The target is FAD assembly factor SdhE from Neisseriales.

Target sequence: MSELIDPIEKKRVRWRSRRGLLELDLVLTRFLAERYDQLTPDEFAAYVRILDLPDTEFLELVNGKVETDDVTLAPIVAMLRSV

Starting antibody Fv, numbered sequentially along each chain: VH: EVQLVESGGGLVQPGGSLRLSCAASGFTVSDYLINWVRQAPGKGLEWVGQISSERRDFTTHYAESVKGRFTISRDDSKNSLYLQMNSLKTEDTAVYYCARGDILRPSEWYWGQGTTVTVSS VL: DIVMTQTPLSLSVTPGQPASISCKSSQSLLSSDGRTYLNWVLQKPGQSPQRLIYEVSNRASGVPDRFSGSGSGTDFTLKISRVEAEDVGVYYCMQDYGYLTFGQGTKLEIK

The predicted pose of the binder on its target:
Amino acid sequence: MSELIDPIEKKRVRWRSRRGLLELDLVLTRFLAERYDQLTPDEFAAYVRILDLPDTEFLELVNGKVETDDVTLAPIVAMLRSV
Amino acid sequence: EVQLVESGGGLVQPGGSLRLSCAASGFTVSDYLINWVRQAPGKGLEWVGQISSERRDFTTHYAESVKGRFTISRDDSKNSLYLQMNSLKTEDTAVYYCARGDILRPSEWYWGQGTTVTVSS
Amino acid sequence: DIVMTQTPLSLSVTPGQPASISCKSSQSLLSSDGRTYLNWVLQKPGQSPQRLIYEVSNRASGVPDRFSGSGSGTDFTLKISRVEAEDVGVYYCMQDYGYLTFGQGTKLEIK
């Protein structure tokens, strides 16, 4: 089993991390600079799932106004809230 | 709170048309993929079709049994979806549901109460 | 379309006894994201469907721990360790790997 994430997929996901909502984009820019390249495959998969959120819900999640009950998302949510 | 309410069901003759509505509250329909699912009397659940979110370009897809006859559309000003059903057949008789999942709470799946379509002479 | 095949189609179970339902998919439900998109849905008499199990083995909110799911790839099982009267209804496996498809349903009755 590979511990590596597909480089092509990492580029596509980085592109999808641009949202057009300023406060969210500032958080994601910091996340991409500080944490993204060190994600494990499980953490990367969780981040990919979070990217399907609507922008306002994504921002509310990052700001702590909504929570997830999916334990597989919890590590990524914690990272996004700390950057 | 997320709610889905179907309406527009009724009695129609074979070959007729009917438009069902799915009114959403507690979320914006364009933000989520929404499915139409039906259940014929005494039968199991059957997927009818879906419309994707705005992030996925609002693409629509349909089950083979309804392709070419049914069309999903949306009206964002009413926060609603529609299922236009044309060339109806007796086998289209069913309760029709719209349904939505949840990304943050995968334990949640939101169904409406359903609306009944009867296709009969 | 992904075909979902359930067995058995009907079960009659004495209260307190276990029940098991099998589901097979026509292709693997394991996605490149490492998740397997297999669900179990219960429709109780006169009610809308409700999700019991998502991603093979995770119980939905409020679902008792006597329900468990297992399996991988194309072969999946729902088990009820001790059947209770409120468990009556029709159980469906459902995949959301691609466009939703459902098994035929398994009707659970109390003997």

All structures and binding effects described here are computed predictions, not laboratory measurements.

Trial 1 combines heavy-chain L104->F and P106->V in CDR-H3, and the predicted effect is strongly negative. In the starting design, which is the reference until a variant improves on it, L104 nestles against target L53, E57, L61 and T68, while its backbone hydrogen-bonds to target T68 and D69. Heavy-chain P106 rests on target D70. The variant cannot be placed reliably. The phenyl ring may be too bulky, or losing proline may loosen the loop, but the two mutations cannot be separated.

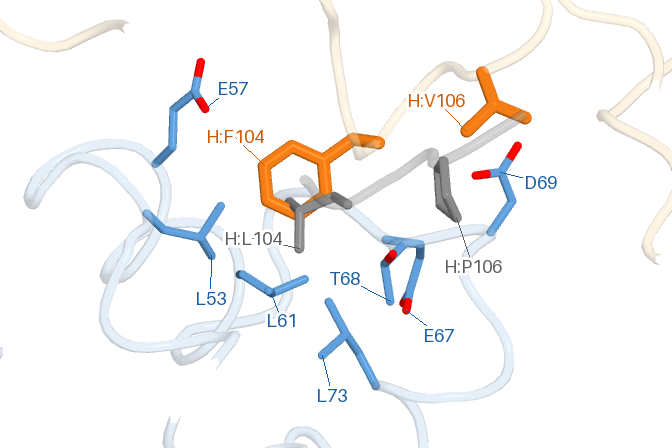
Heavy-chain L104->F and P106->V near target L53, E57, L61, T68 and D69, with old side chains gray, new ones orange and target residues blue. Only one of the repeated predictions is pictured each time, with dashes for its possible hydrogen bonds; the text follows the consensus of the predictions, so the two can differ.

Trial 2, heavy-chain I103->R, gives a far poorer predicted binder. This CDR-H3 isoleucine lies against target D52 and L53, and with arginine no dependable binding geometry emerges. Although arginine could in principle pair with the aspartate, the site probably suits a compact, nonpolar side chain.

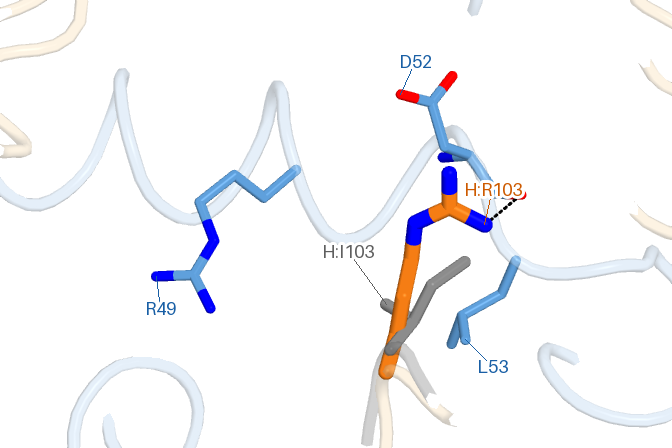
Heavy-chain I103->R beside target R49, D52 and L53.

Trial 3 pairs heavy-chain R55->Y with I103->D, and the predicted effect is large and negative. The mutations remove a CDR-H2 arginine that forms a salt bridge with target D55 and put a carboxylate where isoleucine touches target D52 and L53. The variant's placement is uncertain and either change could be responsible, though both charges tried at heavy-chain 103 now accompany large losses.

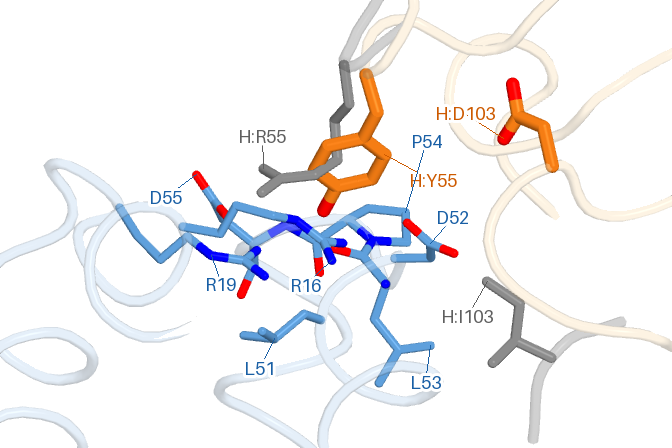
Heavy-chain R55->Y and I103->D, overlaid on the reference pose, near target R19, D52, L53 and D55.

In trial 4, heavy-chain R105->H and E108->K together make a better predicted binder. Both sit in CDR-H3. Histidine keeps the arginine's contact with target D69 and adds a hydrogen bond to the backbone of target E67, although heavy-chain S107 loses its bond to D69. Neither residue at heavy-chain 108 touches the target consistently. The new hydrogen bond is a plausible cause, but the charge reversal could also help near this acidic surface. Both mutations enter the reference.

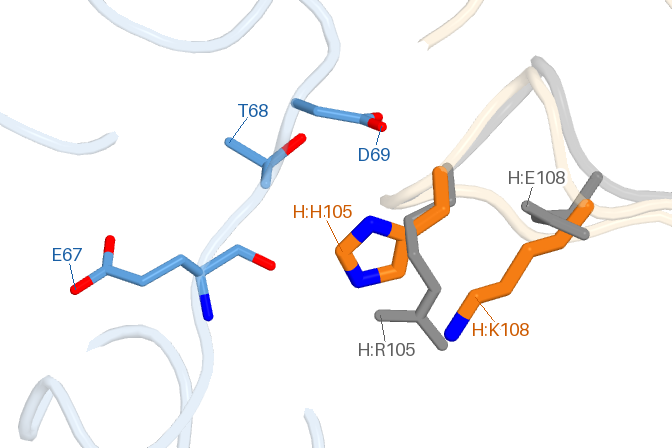
Heavy-chain R105->H and E108->K with target E67, T68 and D69.

Trial 5 makes light-chain E55->D in CDR-L2, with an essentially neutral predicted effect. The glutamate sits near the like charge of target D70, whereas the shorter aspartate only grazes target T72. Light-chain Y54 also gains a hydrogen bond to target D70. These changes look favorable but bring no clear gain, so the reference keeps glutamate.

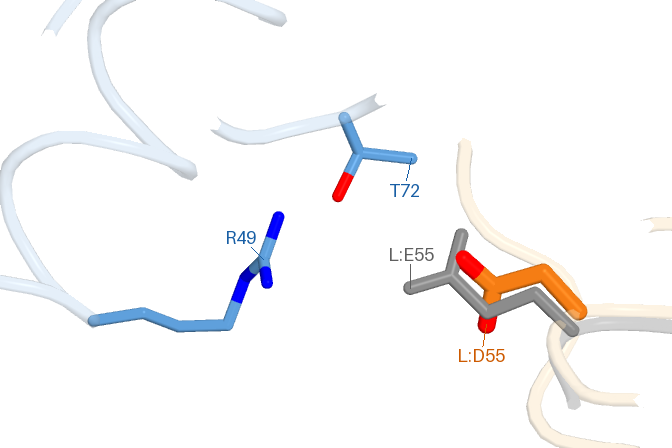
Light-chain E55->D near target R49 and T72.

For trial 6, light-chain N58->Y, the predicted effect is positive. Asparagine at this CDR-L2 position makes no lasting contact, while tyrosine reaches target V71 and T72, whose methyl groups offer a surface for its ring. Elsewhere, light-chain R35 leaves the like-charged target R49 and engages target D42 through a salt bridge and a hydrogen bond to its backbone. Heavy-chain P106 also gains contact with target D69. The benefit may therefore be partly indirect. This variant becomes the reference.

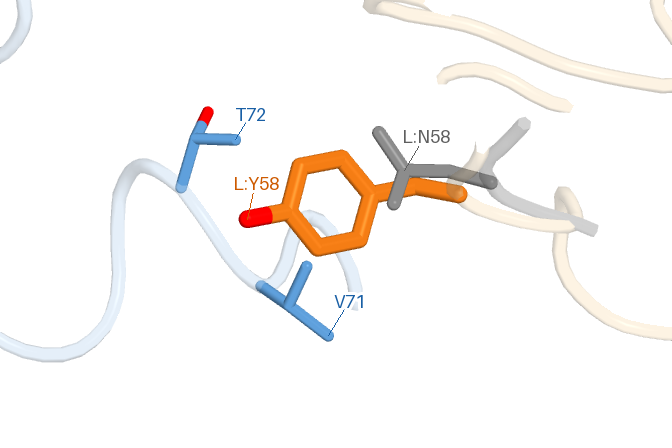
Light-chain N58->Y beside target V71 and T72.

Trial 7 joins heavy-chain R55->N to the light-chain reversion Y58->N and yields a poorer predicted binder. Heavy-chain N55 hydrogen-bonds to the backbone of target L53 but gives up the salt bridge to target D55. Light-chain N58 only brushes target V71 and T72, and light-chain R35 loses its salt bridge to target D42. Undoing trial 6 could explain the decline, leaving the heavy-chain mutation's share unclear.

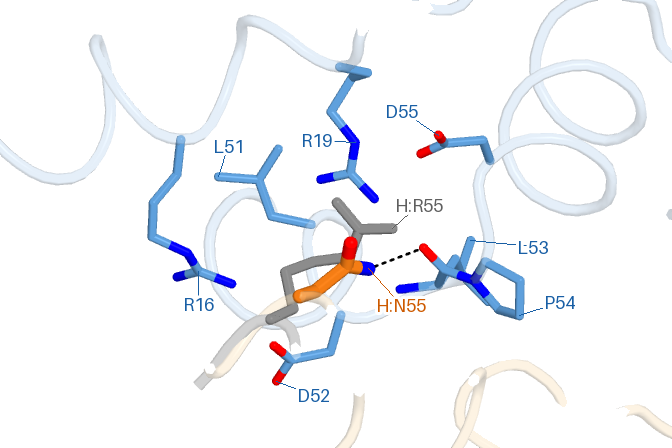
Heavy-chain R55->N among target R19, L53, P54 and D55.

Trial 8 tests light-chain R35->K in CDR-L1, and its predicted effect is negative. In the reference, arginine forms a salt bridge with target D42 and hydrogen-bonds to that residue's backbone and to both the backbone and side chain of target T72. Lysine loses this network and sits near the positive target R49. Charge alone seems insufficient, perhaps because arginine's broad guanidinium group can span partners that a single amino group cannot.

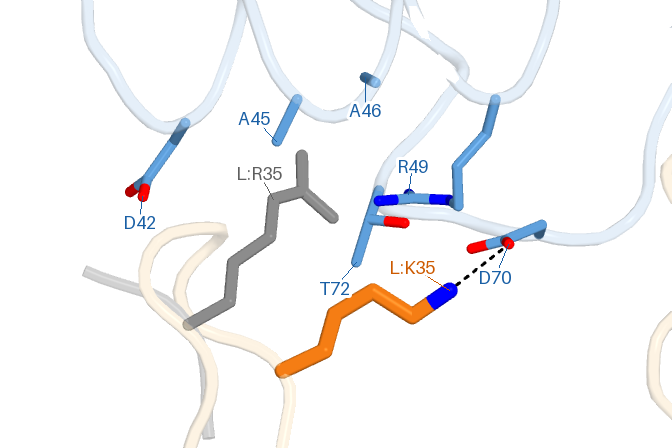
Light-chain R35->K with target D42, R49, D70 and T72.

Trial 9, combining heavy-chain R55->N and light-chain R35->K, also produces a poorer predicted binder. Asparagine again trades the salt bridge with target D55 for a bond to the backbone of target L53. This time lysine pairs with target D70 and bonds to T72, but it remains near target R49, and light-chain Y54 loses its hold on D70. A new salt bridge apparently need not repay the contacts lost around it.

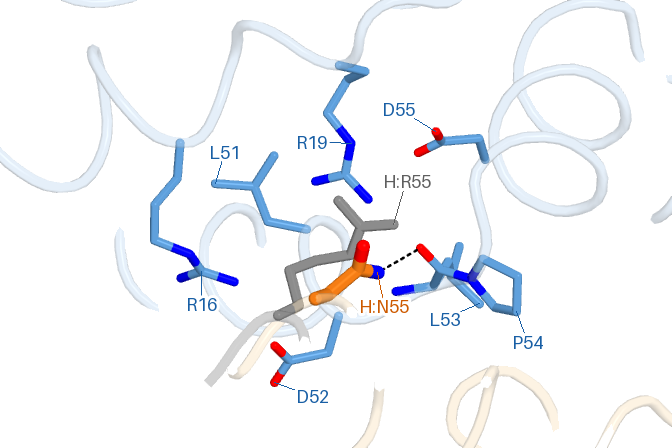
Heavy-chain R55->N near target R16, R19, L53 and D55.

Trial 10 introduces heavy-chain D31->P and L104->I, with a strongly negative predicted effect. In the reference, D31 in CDR-H1 touches target P54, and L104 covers the patch around target L53 and L61. The variant has no trustworthy pose from which to read new contacts. Proline might distort CDR-H1, or isoleucine, which branches closer to the backbone, might fit the leucine site badly.

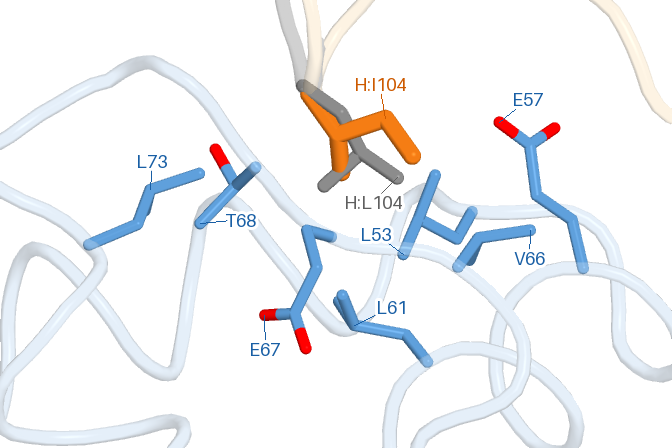
Heavy-chain L104->I among target L53, E57, L61 and T68.

With light-chain Y54->F, trial 11 is a poorer predicted binder. This framework tyrosine lies against target D70 and hydrogen-bonds to it and to the backbone of target V71. Phenylalanine preserves the ring contact but lacks the hydroxyl that makes those bonds. Light-chain R35 also loses its bonds to the target backbone, suggesting that the hydroxyl helps hold neighboring contacts in register.

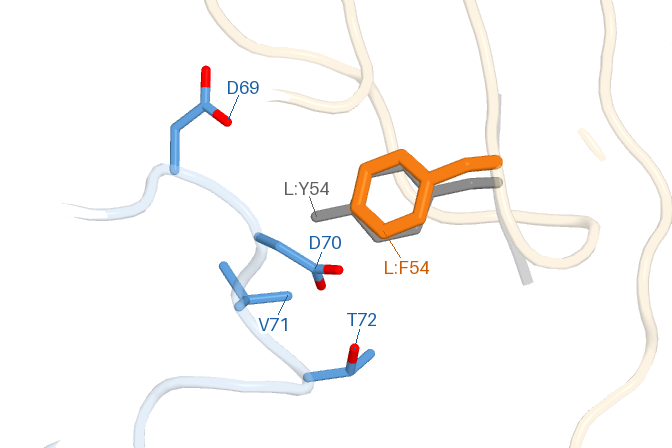
Light-chain Y54->F beside target D69, D70, V71 and T72.

Trial 12, light-chain Y58->I, leaves predicted binding about the same. Isoleucine keeps contact with target V71 but not T72, and some other contacts lapse, including the salt bridge from heavy-chain R55 to target D55. Since isoleucine roughly matches tyrosine while asparagine falls short, nonpolar contact with target V71 may matter more than aromaticity. Tyrosine stays in the reference.

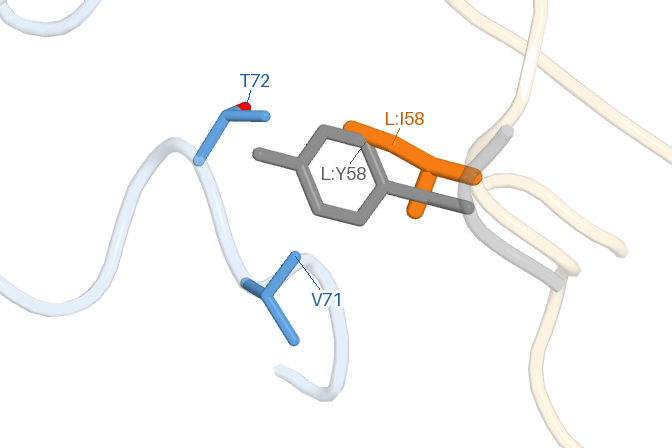
Light-chain Y58->I next to target V71 and T72.

Trial 13 couples heavy-chain L104->M with light-chain Y54->R, giving a much poorer predicted binder. Methionine retains the backbone hydrogen bonds and much of leucine's packing, touching target V66 in place of L61. Arginine only skims target D69 and D70, despite their complementary charge, and the tyrosine's hydrogen bonds disappear. Heavy-chain H105 also loses its bond to target E67. Trial 11 suggests that removing the tyrosine contributes, but methionine may carry its own cost.

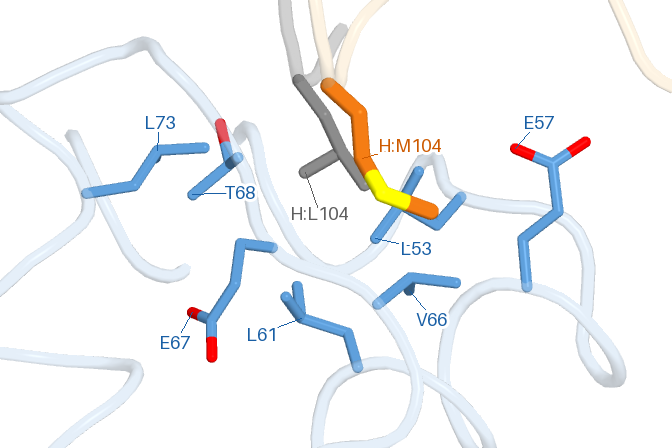
Heavy-chain L104->M with target L53, E57, L61, V66 and T68.

In trial 14, light-chain R35->K and Y58->N have a negative predicted effect. Lysine pairs with target D70 instead of D42 and lies against target R49, while asparagine no longer holds target V71 and T72. Light-chain D33 gains a salt bridge to target R49, but light-chain Y54 loses its hydrogen bond to target D70. The result agrees with the single mutations in trials 6 and 8.

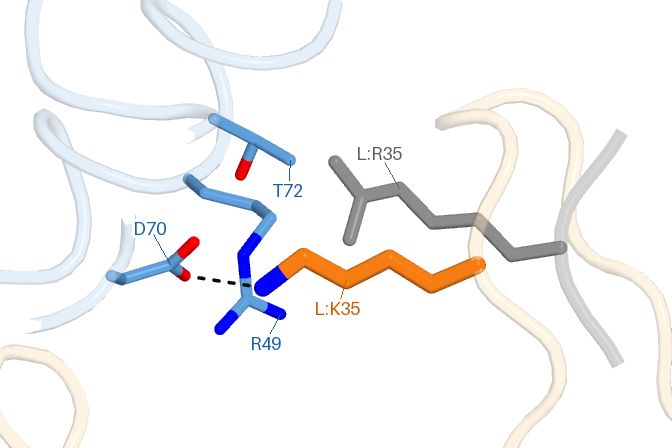
Light-chain R35->K near target R49, D70 and T72, with the reference overlaid on the variant's pose.

Trial 15 makes light-chain L30->M, and the predicted effect is neutral. Neither side chain at this CDR-L1 position maintains contact with the target, which probably explains why the exchange matters so little. The reference is unchanged.

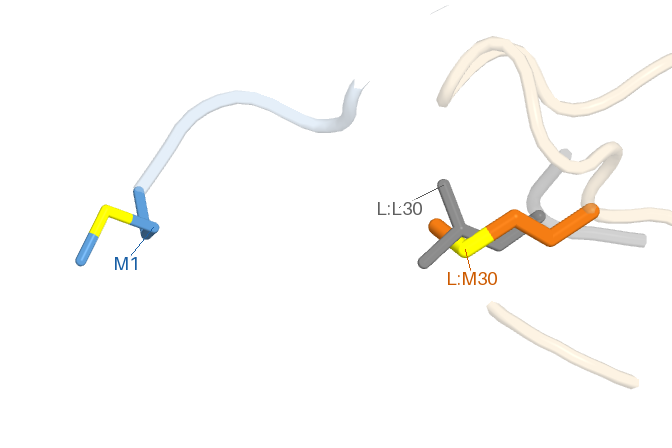
Light-chain L30->M with target M1.

The best design of the series is the trial 6 variant, carrying heavy-chain R105->H and E108->K and light-chain N58->Y. It is a far better predicted binder than the start, and its interface is modelled with confidence.

Its sequence: VH: EVQLVESGGGLVQPGGSLRLSCAASGFTVSDYLINWVRQAPGKGLEWVGQISSERRDFTTHYAESVKGRFTISRDDSKNSLYLQMNSLKTEDTAVYYCARGDILHPSKWYWGQGTTVTVSS VL: DIVMTQTPLSLSVTPGQPASISCKSSQSLLSSDGRTYLNWVLQKPGQSPQRLIYEVSYRASGVPDRFSGSGSGTDFTLKISRVEAEDVGVYYCMQDYGYLTFGQGTKLEIK

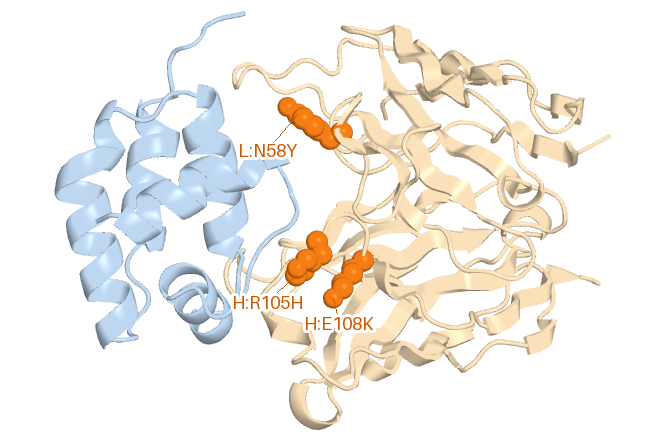
The whole final complex, with the target pale blue, the binder pale orange and side chains that differ from the start as orange spheres.

Against SdhE, the predictions favor a nonpolar CDR-H3 core, with heavy-chain I103 on target D52 and L53, L104 against target L53 and L61, and P106 on target D69 and D70. They prefer heavy-chain H105, which bonds to the target E67 backbone, together with K108, although these are tested only as a pair. Heavy-chain R55 supplies a positive partner for target D55, but its individual value remains uncertain.

On the light chain, the predictions favor arginine at 35 to span target D42 and T72, tyrosine at 54 to hydrogen-bond with target D70 and V71, and tyrosine or isoleucine at 58 to cover target V71. They disfavor lysine, phenylalanine and asparagine at those respective positions. The largest predicted binding losses accompany a charge at heavy-chain 103 or replacement of heavy-chain L104, so both are best avoided, bearing in mind that L104 is never mutated alone.